# Side-chain changes in a minibinder against a DUF6036 protein

The target was a DUF6036 domain-containing protein from Bacillales.

Target sequence: MNTVNEVMENFLMADQFIKQVFPNLDRLELVVVGGASFLLKGFDNKFTLDIDTITQLDSDVLDYLESFSINNASSEVITLSETYYERTVALPSQCKVLDLRMLCNEDLVLAKVGRSKRSDIDDILETGILYETNLELLNTIATELESKNYDNFKNKWEDFKRTVLYSFE

Starting binder sequence: MTKEEMIKENLALMREVEAEVMGQDAADELMDFLDENKEIYEAAPDNELFLVFVKLFGKFVEEYFAMKRAEEAQ

In silico complex, binder last:
């Protein structure tokens, strides 16, 4: 079963040993994305085998975290506003070294729109995350993303507005 | 400290952590898993022993969640 408790158990177990493996590591910030972030936000019964994060990590730390099903993608691969970090939400935990955060709903939705795989759009629709999304903020962030060299994003955002947001209202 | 003593310490630590995070039933299953894989940590160099246990622990957790999902799908 993939529950909030199971996701948090993986983080807690990784946190138990990480200081012994890396004695000089006092704090490691992880920003959670992907399917695990939907579970942690309390949306729908999403199934995930892996916990995806976007924090830049050294390869040794990444190898360690992968033992606990914690994967990493560079923030440069995911469609993100330059200010996404300022909107991240702290995820309370008992971790001593791991410092957990999640993307805000608006940044998570737009990261999904930026990729626009069928599963990404299905995640948005099936979880109901749009009911917990500030549409004014969503449009503001999307305008920033359009202004960058993301020609594919502009078309993907326009398609999302016409096919999803219009019907959502 | 002998390798046997190091192994006992690591086994106790892994059981304690698993019981605290995932409960006593999961800890009991972890100990069976570690016993089934004892050749792996018994062959490990002393200075790598802790990391070998950590990797075995992570492998157990992955398999434990897979087993729980299979039971729920029946």
């Amino acid at each position: 079963m993939n529950t909030v408790n199971e996701v948090m158990e993986n983080f807690l177990m990784a946190d138990q040993f990480i200081k012994q493996v890396f004695p000089n590591l006092d704090r490691l910030e992880l920003v959670v994305v992907g399917g695990a972030s939907f579970l942690l936000k309390g949306f729908d019964n999403k199934f995930t085998l892996d916990i995806d994060t976007i924090t830049q990590l050294d390869s040794d730390v990444l190898d360690y975290l992968e033992s606990f099903s914690i994967n990493n993608a560079s923030s440069e691969v995911i469609t993100l506003s330059e200010t996404y970090y300022e909107r991240t939400v702290a995820l309370p935990s008992q971790c001593k070294v791991l410092d957990l955060r999640m993307l805000c709903n608006e940044d998570l939705v737009l990261a999904k729109v930026g990729r626009s795989k069928r599963s990404d759009i299905d995640d948005i629709l099936e979880t109901g995350i749009l009911y917990e999304t500030n549409l004014e903020l969503l449009n503001t962030i999307a305008t920033e993303l359009e202004s960058k060299n993301y020609d594919n994003f502009k078309n993907k955002w326009e398609d999302f507005k016409r096919t999803v947001l219009y019907s959502f209202e | 400290m002998t390798k046997e003593e190091m192994i006992k310490e690591n086994l106790a630590l892994m059981r304690e952590v698993e019981a605290e995070v995932m409960g006593q039933d999961a800890a009991d299953e972890l100990m069976d898993f570690l016993d089934e894989n004892k050749e792996i940590y018994e062959a490990a160099p002393d200075n790598e022993l802790f990391l070998v246990f950590v990797k075995l622990f992570g492998k157990f957790v992955e398999e434990y969640f897979a087993m729980k999902r299979a039971e729920e799908a029946q």

All structures and binding effects described here were computed, and none was measured.

## 1. Val54 to Met

Val54, on the binder's third helix, sat against the target's aromatic Phe17, Tyr64 and Phe68. The Met candidate scored far below the starting design, which remained the incumbent. It could not be placed reliably on the target, suggesting that these rings left too little room for a longer side chain.

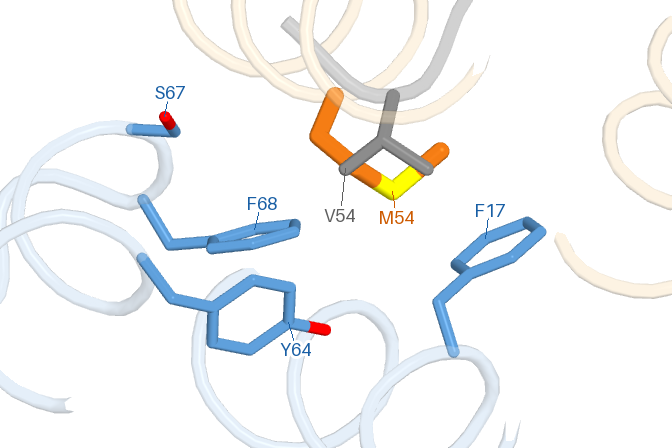
Binder Val54 (gray) to Met (orange), with target Phe17, Tyr64, Ser67 and Phe68 in blue. Throughout, dashed lines are the polar contacts of just the one model drawn; the discussion ignores those that don't recur across predictions.

## 2. Phe50 to Tyr

On the same helix, binder Phe50 touched target Phe17, Gln20 and Val21. Tyr was predicted to impair binding. Its ring kept Phe17 and Gln20 but lost Val21, and the binder shifted, drawing its own Val21 and Met22 away from target Met13. The added hydroxyl may have been hard to accommodate in the original arrangement.

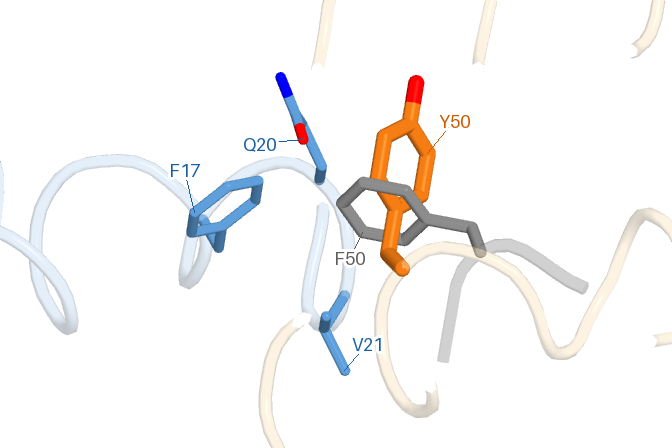
Binder Phe50 to Tyr, with target Phe17, Gln20 and Val21.

## 3. Phe50 to His

The next change put His in place of the same Phe, beside target Phe17, Gln20 and Val21. This candidate scored about level with the incumbent and was not kept. His also lost target Val21 and shifted the binder, but it hydrogen-bonded to Gln20 while still touching Phe17. That bond may have supplied compensation that Tyr lacked.

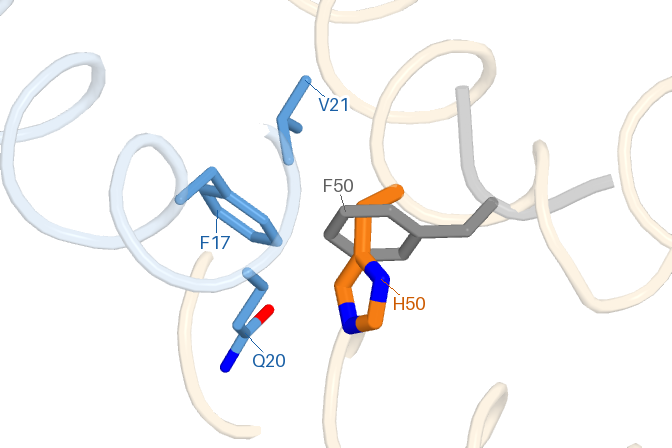
Binder Phe50 to His, with target Phe17, Gln20 and Val21.

## 4. Leu51 to Asn

Binder Leu51 rested against target Val21. With Asn there, the candidate scored below the incumbent. Asn only grazed the valine, and a shorter, polar side chain was probably a poor substitute in this hydrophobic contact.

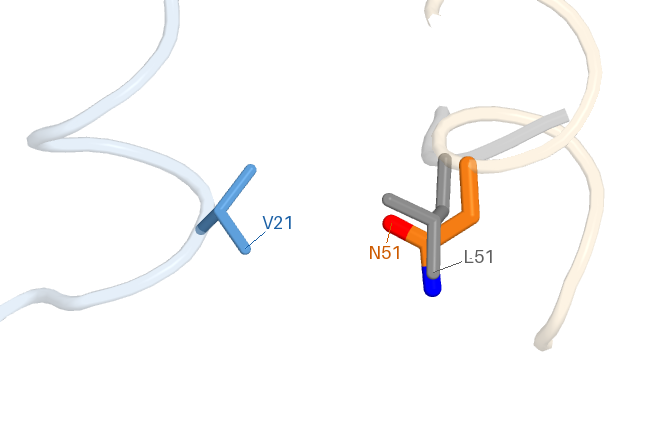
Binder Leu51 to Asn, beside target Val21.

## 5. Glu72 to Met

Glu72, near the end of the binder's third helix, had no lasting contact with the target. Met left predicted binding essentially unchanged, and the incumbent stayed. The new side chain found no steady partner either. A salt bridge appeared elsewhere, between binder Lys55 and target Asp63, without evident benefit.

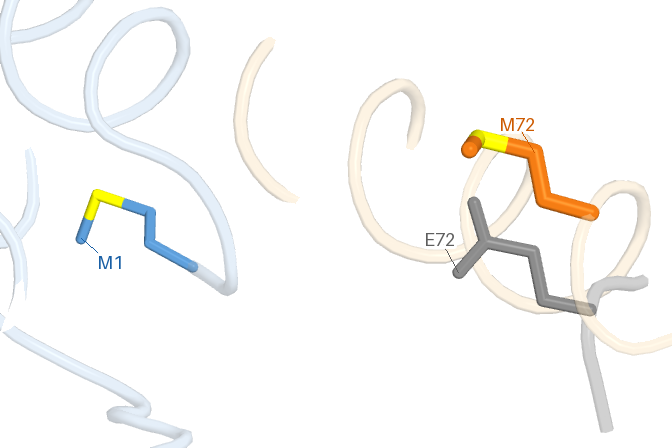
Binder Glu72 to Met, with target Met1.

## 6. Leu13 to Phe

Leu13, on the binder's first helix, leaned on target Phe17. Phe was predicted to improve binding, and this candidate became the incumbent. The larger ring kept Phe17 and also reached target Gln20, plausibly covering more of the target helix. The bridge from binder Lys55 to target Asp63 appeared again, but it had brought no gain in candidate 5, making the ring's packing the likelier explanation.

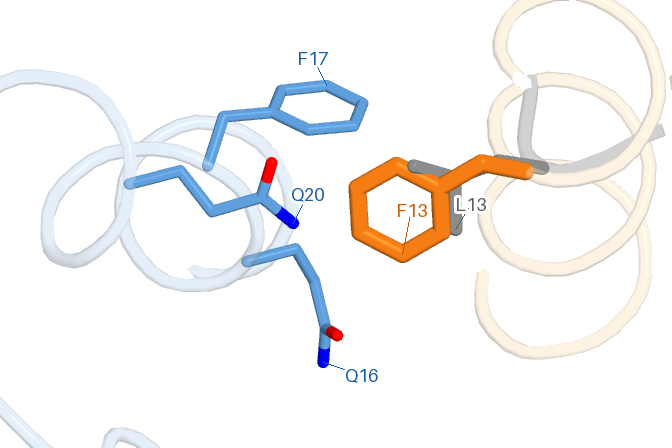
Binder Leu13 to Phe, with target Gln16, Phe17 and Gln20.

## 7. Phe50 to Asp

With Phe13 carried forward, Asp replaced binder Phe50, which had covered target Phe17, Gln20 and Val21. The candidate scored far below the incumbent, and no dependable bound arrangement emerged. Unlike Tyr and His, Asp offered no ring for packing, and burying its charge against hydrophobic residues was probably costly.

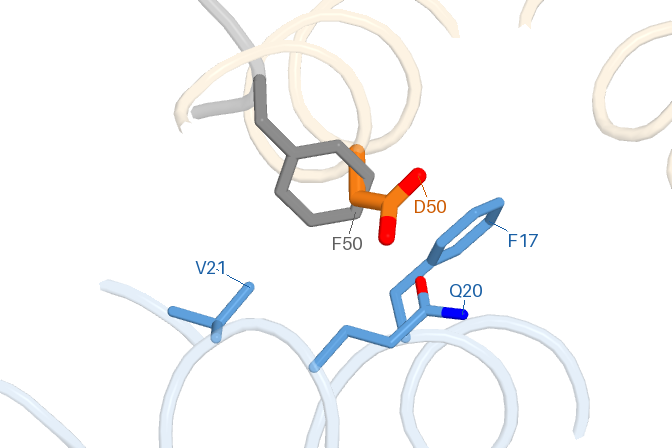
Binder Phe50 to Asp, with target Phe17, Gln20 and Val21.

## 8. Phe13 to Tyr

The binder's Phe13 lay against target Phe17 and Gln20. Adding a hydroxyl to make Tyr was predicted to impair binding. Tyr still touched Phe17, but a hydrogen bond replaced the packing against Gln20. That bond may not have repaid the lost packing and the cost of stripping water from the hydroxyl.

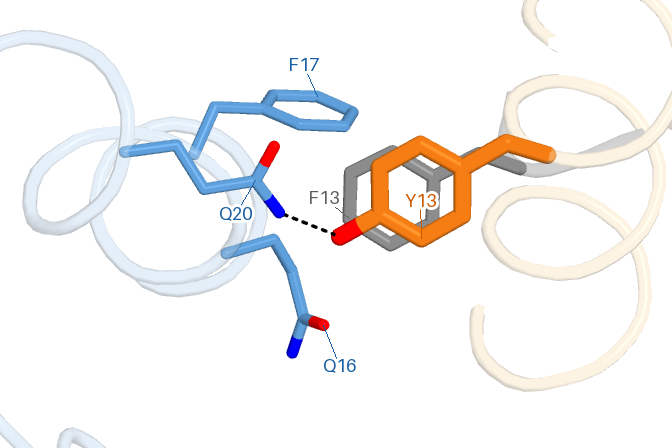
Binder Phe13 to Tyr, with target Gln16, Phe17 and Gln20.

## 9. Glu48 to Asp

Glu48, on the binder's third helix, made no consistent contact with the target. Shortening it to Asp gave a candidate that scored below the incumbent. Asp made none either, so the contacts did not explain the result. Its weaker tendency to form helices was one possible cause.

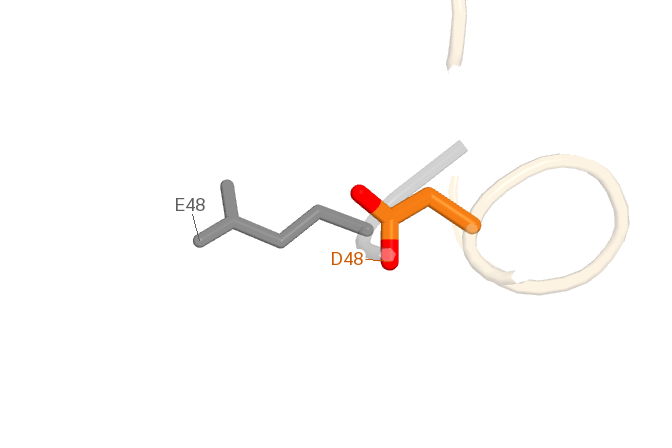
Binder Glu48 to Asp, with no target residue near enough to draw.

## 10. Val17 to Leu

On the binder's first helix, Val17 nestled against target Gln16 and Phe17. Leu was predicted to impair binding severely, and the complex could not be modelled with confidence. Since both residues are hydrophobic, shape was the likely problem: the longer Leu may have held the two helices apart.

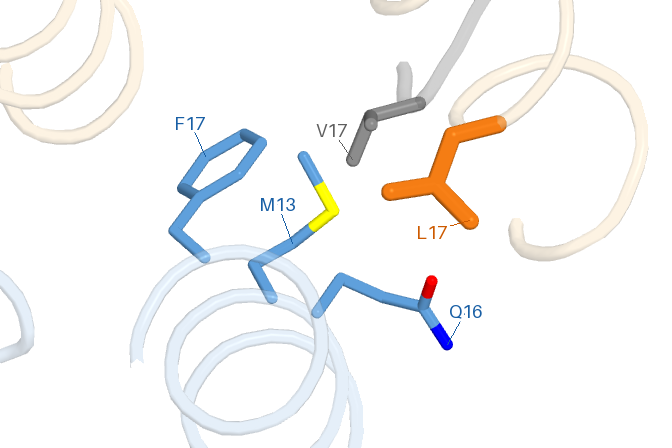
Binder Val17 to Leu, with target Met13, Gln16 and Phe17.

## 11. Val21 to Asn

A turn further along, binder Val21 touched target Glu9 and Met13. The Asn candidate scored far below the incumbent and had no reliable placement on the target. Asn is close to Val in size, so the likelier difficulty was a polar amide left without hydrogen-bond partners against the methionine.

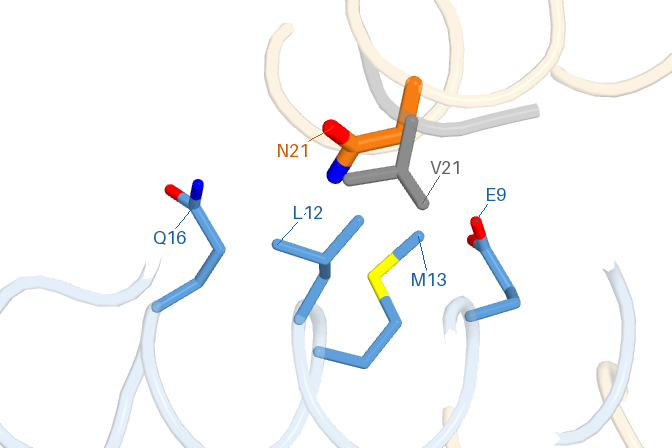
Binder Val21 to Asn, with target Glu9, Leu12, Met13 and Gln16.

## 12. Phe57 to Val

In the incumbent, Phe57 reached from the third helix to target Met13 and Phe17. Val was predicted to improve binding greatly and was carried forward. It kept only the Phe17 contact, but on the first helix binder Val17 gained target Met13, and binder Val21 gained target Gln16. The bulky ring had perhaps crowded the interface, and removing it may have let neighboring side chains settle onto the target.

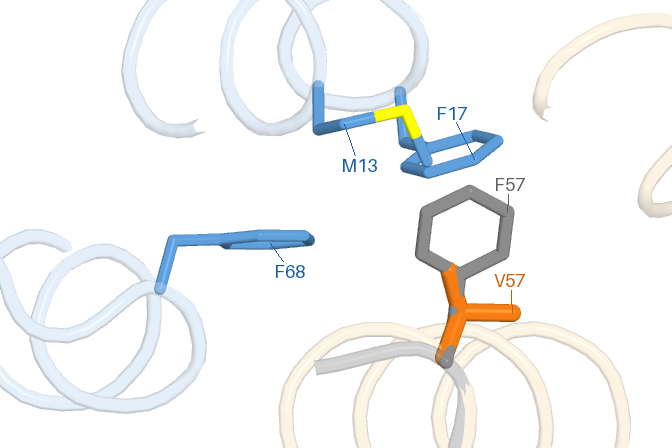
Binder Phe57 to Val, with target Met13, Phe17 and Phe68.

## 13. Val57 to Ala

Binder Val57, which contacted target Phe17, was next trimmed to Ala. This candidate scored below the incumbent. Ala merely brushed target Met13 and Phe17, and binder Leu51 lost its hold on target Val21. Together, Phe, Val and Ala suggested a space best filled by a side chain of intermediate size.

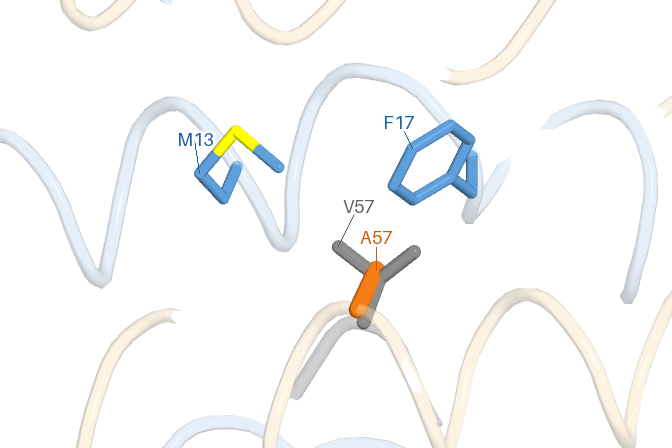
Binder Val57 to Ala, with target Met13 and Phe17.

## 14. Phe65 to Glu

Late in the third helix, binder Phe65 lay over target Glu6 and Glu9. A large impairment of binding was predicted for Glu. No trustworthy complex resulted, most plausibly because the new negative charge was repelled by those glutamates.

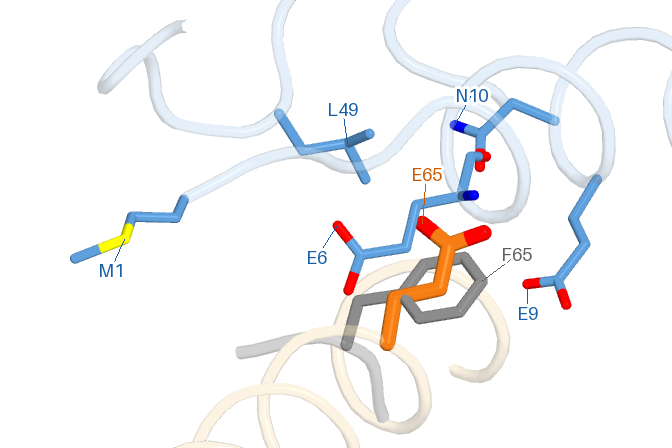
Binder Phe65 to Glu, with target Met1, Glu6, Glu9, Asn10 and Leu49.

## 15. Phe65 to Gln

The same binder Phe65, against target Glu6 and Glu9, was changed to Gln. The candidate scored above the incumbent and replaced it. Gln packed against Glu6 and hydrogen-bonded both to that residue's backbone and to Glu9. Binder Arg69 also gained contact with Glu6, although binder Val21 lost target Gln16 and binder Met22 lost target Met13. Gln has nearly the shape of Glu but is neutral and can donate hydrogen bonds, which probably suited this acidic patch.

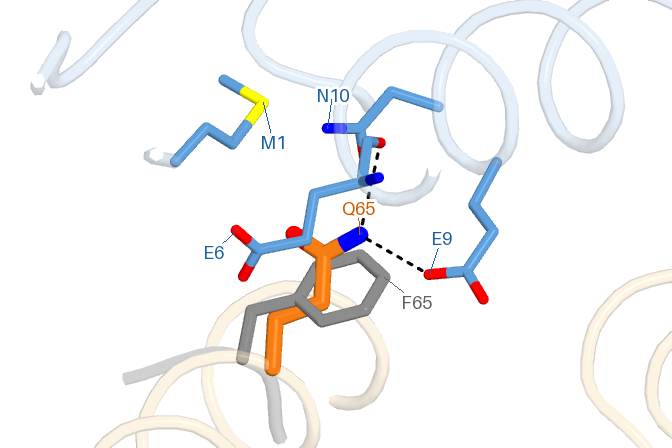
Binder Phe65 to Gln, with target Met1, Glu6, Glu9 and Asn10.

## 16. Gln65 to Trp

Trp replaced binder Gln65, the hydrogen-bond partner of target Glu9 and the Glu6 backbone. The change was predicted to impair binding sharply, so Gln stayed. Trp touched target Met1 and Glu6 and hydrogen-bonded to Asn10, and the first-helix contacts lost in candidate 15 returned. However, the bonds made by Gln were gone, as was the packing of binder Arg69 on Glu6. Engaging the glutamates apparently mattered more than the contacts gained.

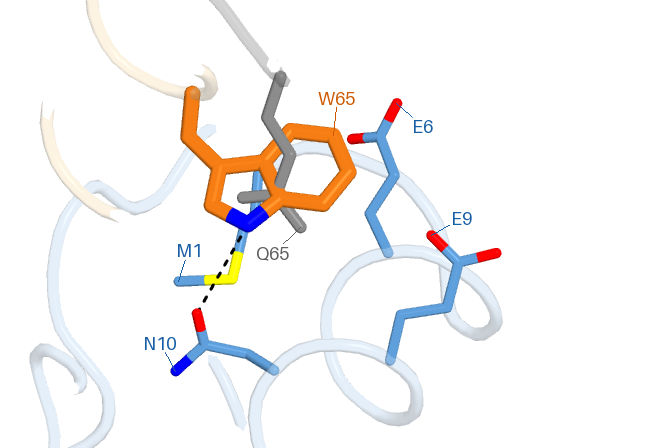
Binder Gln65 to Trp, with target Met1, Glu6, Glu9 and Asn10.

## The final design and what the predictions favored

Candidate 15 was the best overall. It carried Leu13 to Phe, Phe57 to Val and Phe65 to Gln, scored far above the starting design in predicted binding, and had a confidently modelled interface.

Final binder sequence: MTKEEMIKENLAFMREVEAEVMGQDAADELMDFLDENKEIYEAAPDNELFLVFVKLVGKFVEEYQAMKRAEEAQ

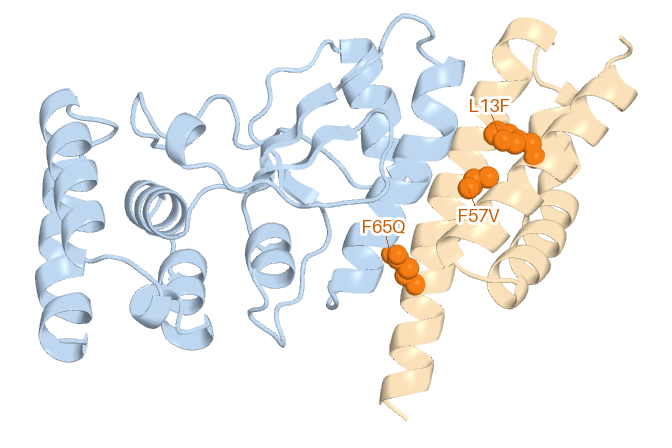
The final complex, with the target in pale blue, the binder in pale orange and the side chains that differ from the start as orange spheres.

The modelled interface centered on target Phe17, surrounded by binder Phe13, Met14, Val17, Phe50, Val54 and Val57. Beside it, binder Val17, Val21 and Val61 covered target Met13. Around this hydrophobic core, binder Lys55 and Arg69 formed salt bridges with target Asp63 and Glu6 respectively, though neither position was varied.

On the binder, the predictions favored compact hydrophobic side chains at positions 17, 21, 54 and 57, with Val the best tried at each. They favored Phe at 13, Leu at 51 and a ring at 50, where His roughly matched Phe. At 65, facing the target's glutamates, they preferred the neutral hydrogen-bond donor Gln. They disfavored extra bulk at 17, 54 and 57, too little at 57, Asn at 21 or 51, Tyr at 13 or 50, Asp at 48 or 50, and either a negative charge or a large Trp ring at 65.